# Mutating a minibinder against sporulation protein YabP

Target, sporulation protein YabP: MMDEKPKLARKHSLDMENREKARITGVNDVISFDLENVLLETDYGMMTIHGDDLHVRRLSVEKGEVDVDGRIDAIQYSDVKSYAKKGSSVMSRLFG

Starting binder, 90 residues: SALKKAAAEHRELAKFLEELFSGGKIHFEVKEEKGLGFKFLIPPNVPREEKIEILETAISELEKIIERFPQFQETKILLQVLRARLRKLQ

Predicted complex (target, then binder):
């Protein structure tokens, strides 16, 4: 009766065309974005899109969907623990 | 002259944003040749009620910025991000 509903992991997908357009689902949050990096939170880790001339073109909050275009050089995932430890150092370098 | 005007507008926007978020909860980066970058970070130990207040203030000020500088689409995407975070907390 008091079944604490486990939150089902949100299905996450990446569809990329020509290293120029990415459609991402299962996005829980957009952490940061600029022309070189887009950082997204997913149930499967922190996703970084690295490239040039990157633009977030569409965000659908209800569906957890993000469209990014530009020149895509890399897609990386890191777990929450690893990102948290490195995040302070990265923020210091970016703003220091 | 158009290049100088654009650079001045980016600097004015950056100054206004820095004043708005002086508590270090949202970080901004201005890249004149590349555009505006945003990093949004609220420390994990901030209480929910305080997160709501931070987001409400940021949303209100960002709306004013967008009205003054409608050419910067990055701010409109950021507004959507902040509104989504606020809805999740309410």
């Amino acid at each position: 009766m008091m079944d604490e509903k486990p939150k089902l992991a949100r299905k996450h997908s990446l569809d990329m065309e020509n290293r120029e357009k990415a459609r991402i689902t299962g996005v829980n949050d957009v952490i940061s974005f600029d022309l070189e990096n887009v950082l997204l939170e997913t149930d499967y880790g922190m996703m970084t899109i690295h490239g040039d001339d990157l633009h977030v073109r569409r965000l659908s909050v209800e569906k957890g969907e993000v469209d990014v275009d530009g020149r895509i050089d890399a897609i990386q995932y890191s777990d929450v623990k690893s990102y948290a430890k490195k995040g302070s150092s990265v923020m210091s370098r970016l703003f220091g | 002259s158009a290049l100088k005007k654009a650079a001045a507008e980016h600097r004015e926007l950056a100054k206004f944003l820095e004043e708005l978020f002086s508590g270090g909860k949202i970080h901004f980066e201005v890249k004149e040749e590349k555009g505006l970058g945003f990093k949004f970070l609220i420390p994990p130990n901030v209480p929910r009620e305080e997160k709501i207040e931070i987001l409400e203030t940021a949303i209100s000020e960002l709306e004013k910025i967008i009205e003054r500088f409608p050419q910067f689409q990055e701010t409109k995407i950021l507004l959507q991000v902040l509104r989504a975070r606020l809805r999740k907390l309410q």

The site combined a target strand running through V30, I31, S32 and F33, the acidic D29 and D34 on either side, and hydrophobic surfaces around V56 and V61 and around the helical M91, L94 and F95. The binder's second strand paired with the target strand, while its third helix lay across V30, F33, V56 and V61.

All structures and binding outcomes here came from computation, not experiment. Each variant was built on the baseline, the best design up to that point, and replaced it only by scoring higher.

## F38W+R85S

This variant scored far below the starting design and had no reliable pose. Binder F38 had packed against target F33 and shared a backbone hydrogen bond with it, while R85 had made a salt bridge to target D29 and a hydrogen bond to the V30 backbone. Serine lacks arginine's reach and charge, and tryptophan may have crowded the strand.

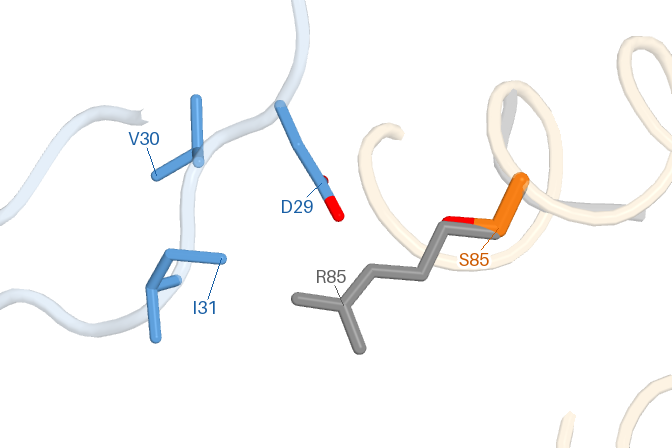
R85S laid onto the earlier pose near target D29, V30 and I31, with the old side chain gray, the new one orange and target residues blue. Throughout, dashed lines are the polar contacts of just the one model drawn; some don't hold up in repeat predictions, and the text doesn't count them.

## E74H+Q80Y

The pair was predicted to be deleterious. In the third helix, E74 had only grazed target F33, and Q80 target L59 and V61. The variant could not be placed with confidence, and those faint contacts did not explain why.

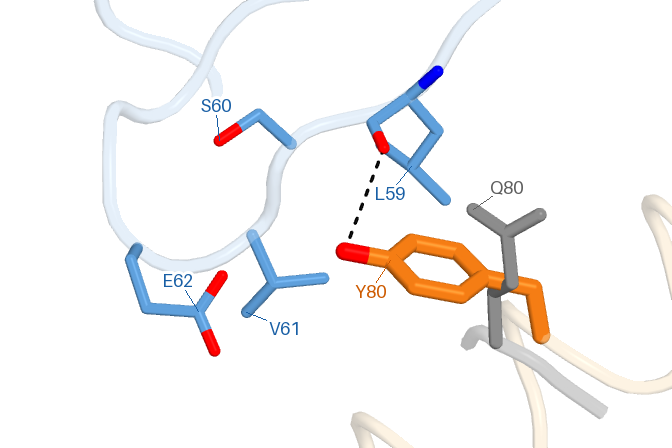
Q80Y near target L59, S60, V61 and E62.

## I26V+V81I

These mutations brought a predicted gain and entered the baseline. Loop position 26 made no lasting target contact either way. In the third helix, V81 had packed on target V30, whereas I81 reached F33 as well, suggesting that its extra carbon filled hydrophobic space. The pose shifted, and binder K31 lost its salt bridge to target E36.

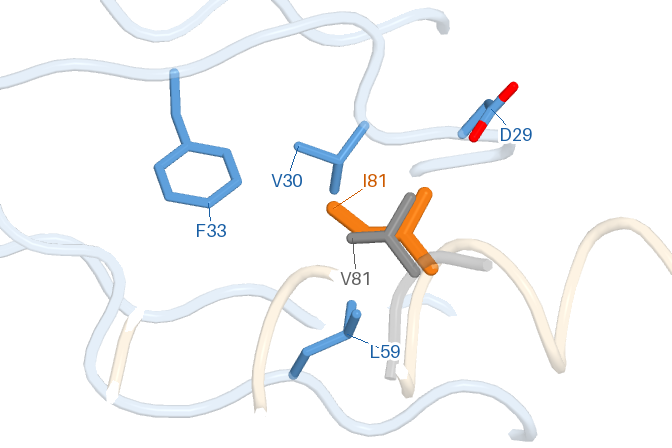
V81I among target D29, V30, F33 and L59.

## I77V+L78I

A large predicted loss followed, which the contacts did not explain. Binder V77 still packed on target F33 and V56, position 78 moved from brushing F33 to packing on it, and Q80 gained a hydrogen bond to the backbone of target L59. The smaller valine may have fitted less snugly.

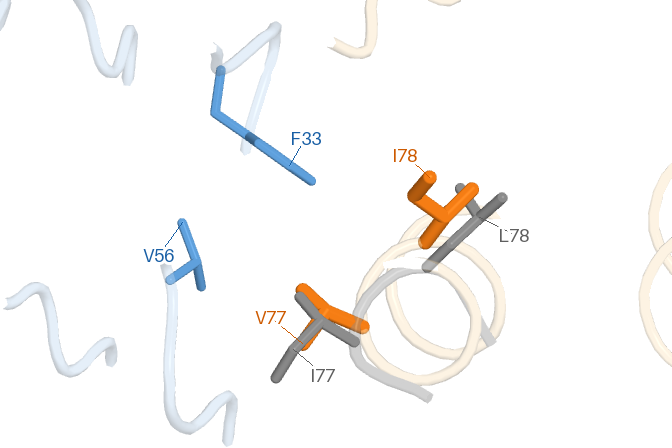
I77V and L78I beside target F33 and V56.

## G37K+R85K

This combination was expected to hurt badly, and no dependable pose emerged. G37, in the pairing strand, had sat in light contact with target F33 and D34, perhaps with little room for a side chain. Lysine at 85 kept the charge but lacked the branched guanidinium group with which arginine could engage target D29 and V30 together.

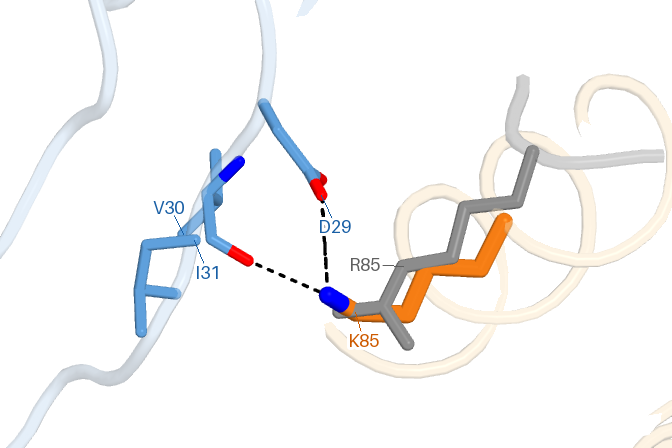
R85K near target D29, V30 and I31.

## G35V+F38I

The variant was predicted to bind much more weakly, and its placement was uncertain. Loop residue G35 had skimmed target L35, and valine may have restricted a backbone that needed glycine's freedom. Isoleucine also removed the aromatic ring that binder F38 had set against target F33.

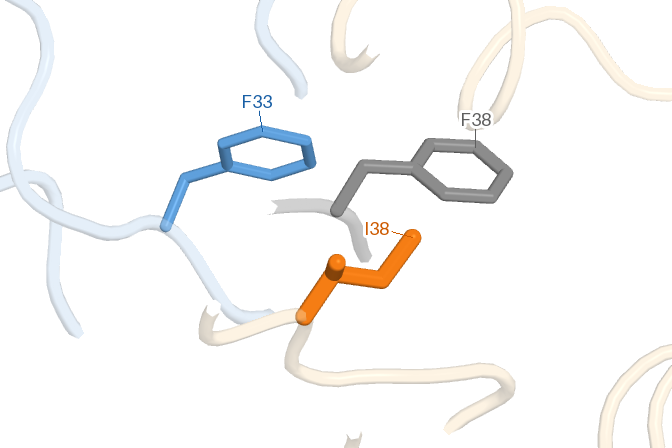
F38I beside target F33.

## L20K+S22P

This pair scored far above the baseline and was carried forward. Neither position 20, in the first helix, nor 22, in the following loop, held a target contact before or after, although binder H27 gained packing on target F95. The effect was presumably indirect: lysine may have suited a solvent-facing position, or proline may have stiffened the loop.

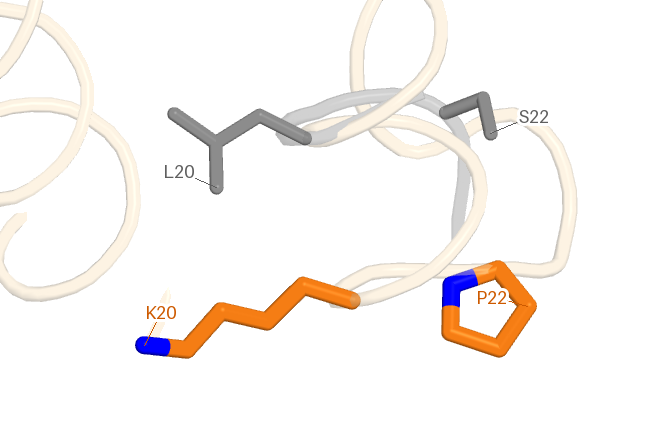
L20K and S22P, with the old binder laid onto the new pose and no target residue close enough to draw.

## L41I+R85F

The result was a steep predicted loss. L41, in the pairing strand, had packed on target I31, L94 and F95, but I41 met target R93 instead. F85, unable to form arginine's polar bonds, had no stable target contact. The binder shifted, and its H27 and P43 left target F95, so both ends of the interface were disturbed.

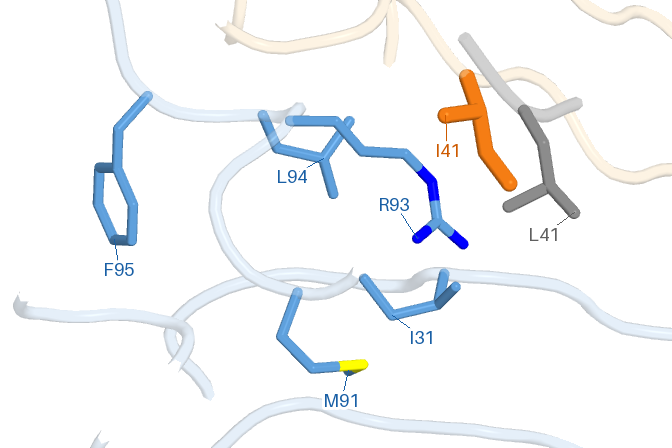
L41I with target I31, M91, R93, L94 and F95.

## F38Y+I77V

These conservative mutations were predicted to be strongly deleterious. Binder Y38 kept the backbone hydrogen bond and packing with target F33, and V77 stayed on target F33 and V56, so the contacts gave no explanation. I77V had now appeared in two large losses, which cast suspicion on it without isolating it.

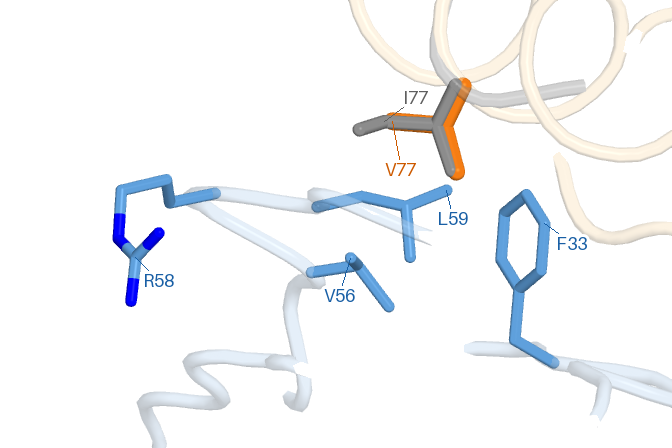
I77V near target F33, V56, R58 and L59.

## H27D+P43D+R85L

The triple mutant scored below the baseline. H27, in the first strand, and P43, in a loop, had both packed on target F95. In the shifted pose, D27 lay against target V90, D43 brushed target R93, and binder L41 also left F95. Carboxylates were probably poor partners for that hydrophobic ring. L85 still packed on target D29 but lost arginine's salt bridge and hydrogen bond.

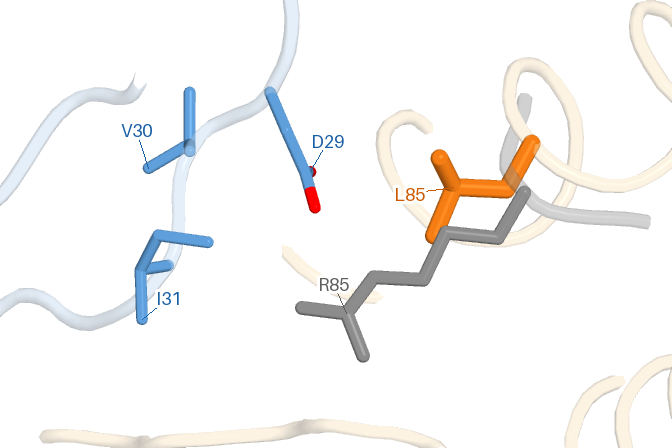
R85L near target D29, V30 and I31.

## K31Y+K39H+P44Y

Together these were expected to hurt. Binder Y31 kept packing on target D34 but gave up the salt bridge. H39 added target M91 to its S32 contact, and loop position 44 traded a light touch on target F95 for packing on target K85. As the pose moved, binder H27, L41 and P43 all lost F95, which may have outweighed the additions.

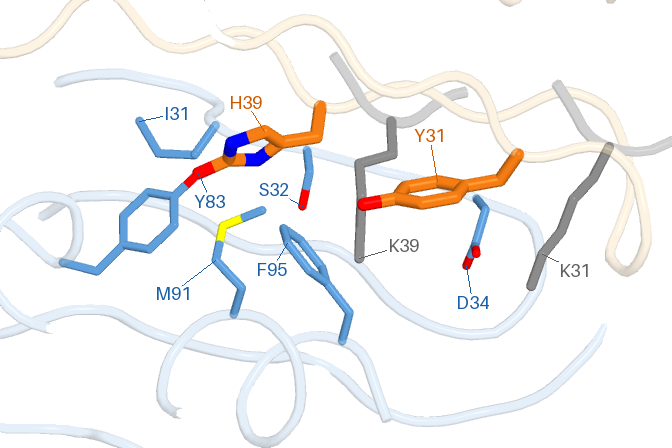
K39H and K31Y with target I31, S32, D34, Y83, M91 and F95.

## I81K+R85I

Exchanging hydrophobic and basic side chains along the third helix gave a predicted loss. K81 took over the bonds to target D29 and the V30 backbone, while I85 hardly reached D29. Binder R87 gained a salt bridge to target E62, but K88 lost its hydrogen bond to the backbone of target N28. Relocating the charge apparently did not make up for losing I81's packing on target V30 and F33.

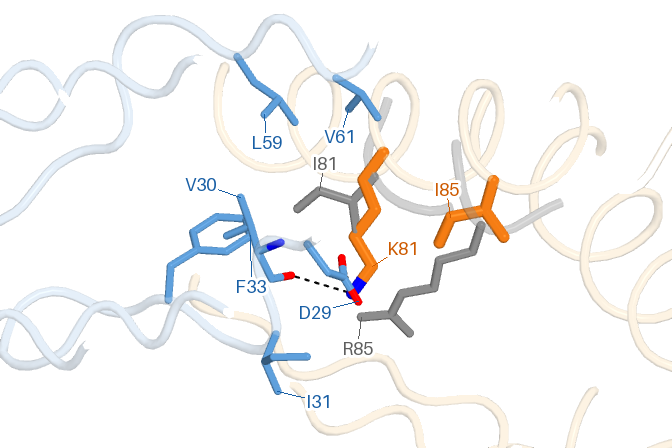
I81K and R85I with target D29, V30, I31, F33, L59 and V61.

## K39H+Q80W

This variant was predicted to bind more weakly, for no reason evident in its contacts. Binder H39 packed on target S32 as lysine had, and W80, despite its bulk, still only grazed target L59 and V61. A new salt bridge from binder R87 to target E62 did not rescue it.

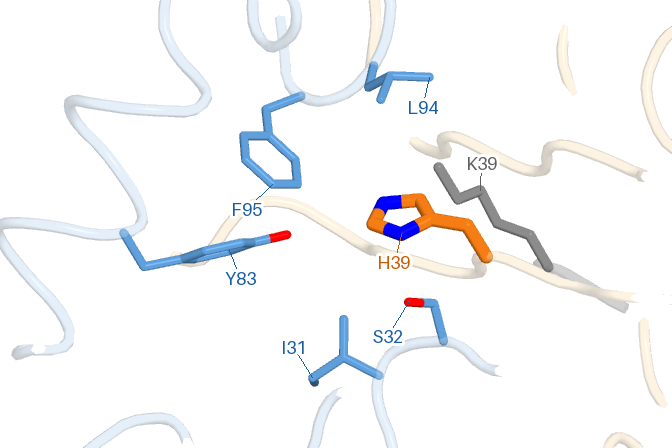
K39H near target I31, S32, Y83, L94 and F95.

## L41F+L78W

The two aromatic substitutions scored far below the baseline. Binder F41 retained target L94 but lost I31 and F95. W78 spread across target I31, S32 and F33, yet binder I81 came off F33, and H27 and P43 came off F95. The larger rings seemed to displace existing packing.

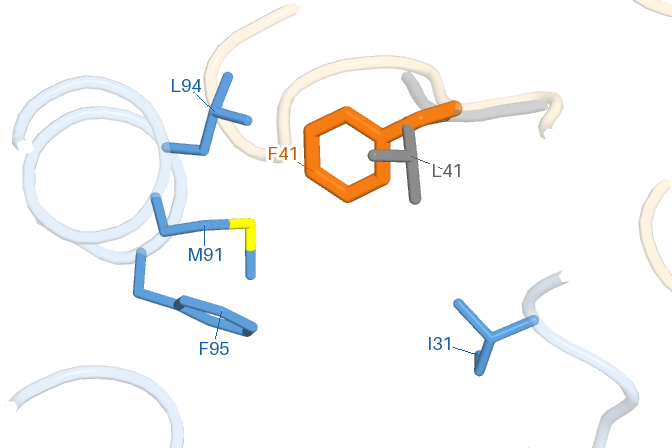
L41F with target I31, M91, L94 and F95.

## F40Y+I42E

These mutations were predicted to be deleterious. Strand residue F40 had only lightly touched target I31 in the baseline, whereas Y40 made a backbone hydrogen bond to it. Position 42 had no persistent target contact in either form, but binder P43 lost target F95, possibly because the neighboring charge unsettled its loop.

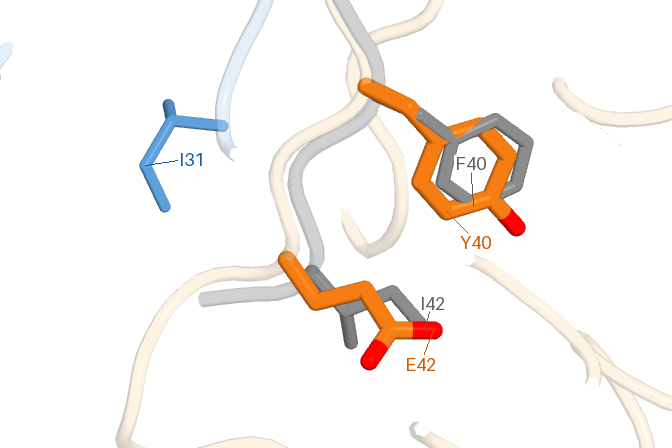
F40Y and I42E near target I31, with the old binder laid onto the new pose.

## F16K+K34R+I42M

This set was predicted to be beneficial and became the baseline. Loop residue R34 kept lysine's packing on target L35 and added a salt bridge to target D52, plausibly through its longer reach. M42 made a faint new contact with target F95, while position 16, in the first helix, stayed out of contact. The salt bridge was the most visible gain, but the mutations were not tested separately.

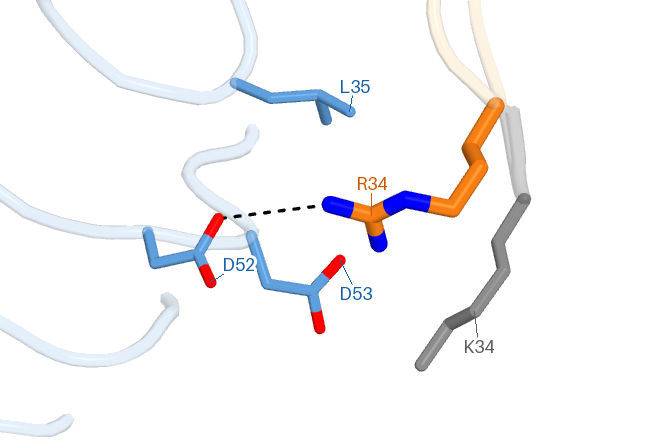
K34R near target L35, D52 and D53.

## The resulting design

The best design carried F16K+L20K+S22P+I26V+K34R+I42M+V81I. It scored far above the start, with a confidently modelled interface.

Its sequence: SALKKAAAEHRELAKKLEEKFPGGKVHFEVKEERGLGFKFLMPPNVPREEKIEILETAISELEKIIERFPQFQETKILLQILRARLRKLQ

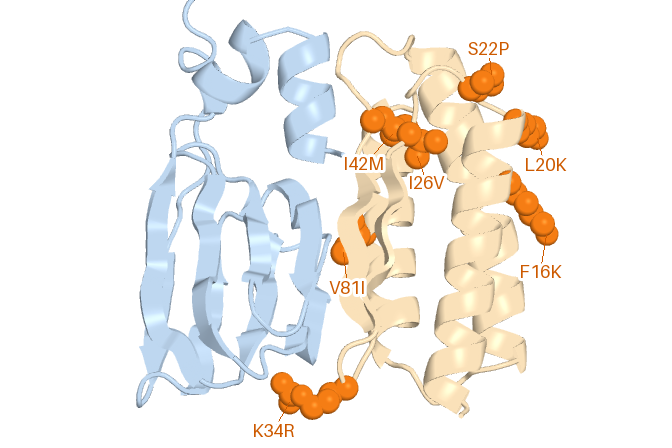
The final complex, with the target pale blue, the binder pale orange and side chains that differ from the start as orange spheres.

## What YabP wants from a binder

The predictions favored a paired strand surrounded by closely fitted hydrophobic groups. Binder F38 and F40 made backbone hydrogen bonds to target F33 and I31, with phenylalanine at 38 also packing on F33. Isoleucines at 77 and 81 covered target V30, F33, V56 and L59, and A84 met target V61. Leucine at 41, with H27 and P43, held target F95, and variants that gave up F95 contacts consistently scored lower.

At the edges, the predictions favored basic side chains: binder K31 for target D34, R34 for target D52, K88 for the backbone of target N28, and R85 for target D29 and the V30 backbone. Every variant that replaced R85 scored lower.

The models argued against replacing F38 or L41, shrinking I77, adding bulk at 78 or 80, and placing acids near target F95. Because mutations always came in groups, these preferences remained inferences. Extra contacts alone did not ensure a predicted gain, and positions away from the target could also matter.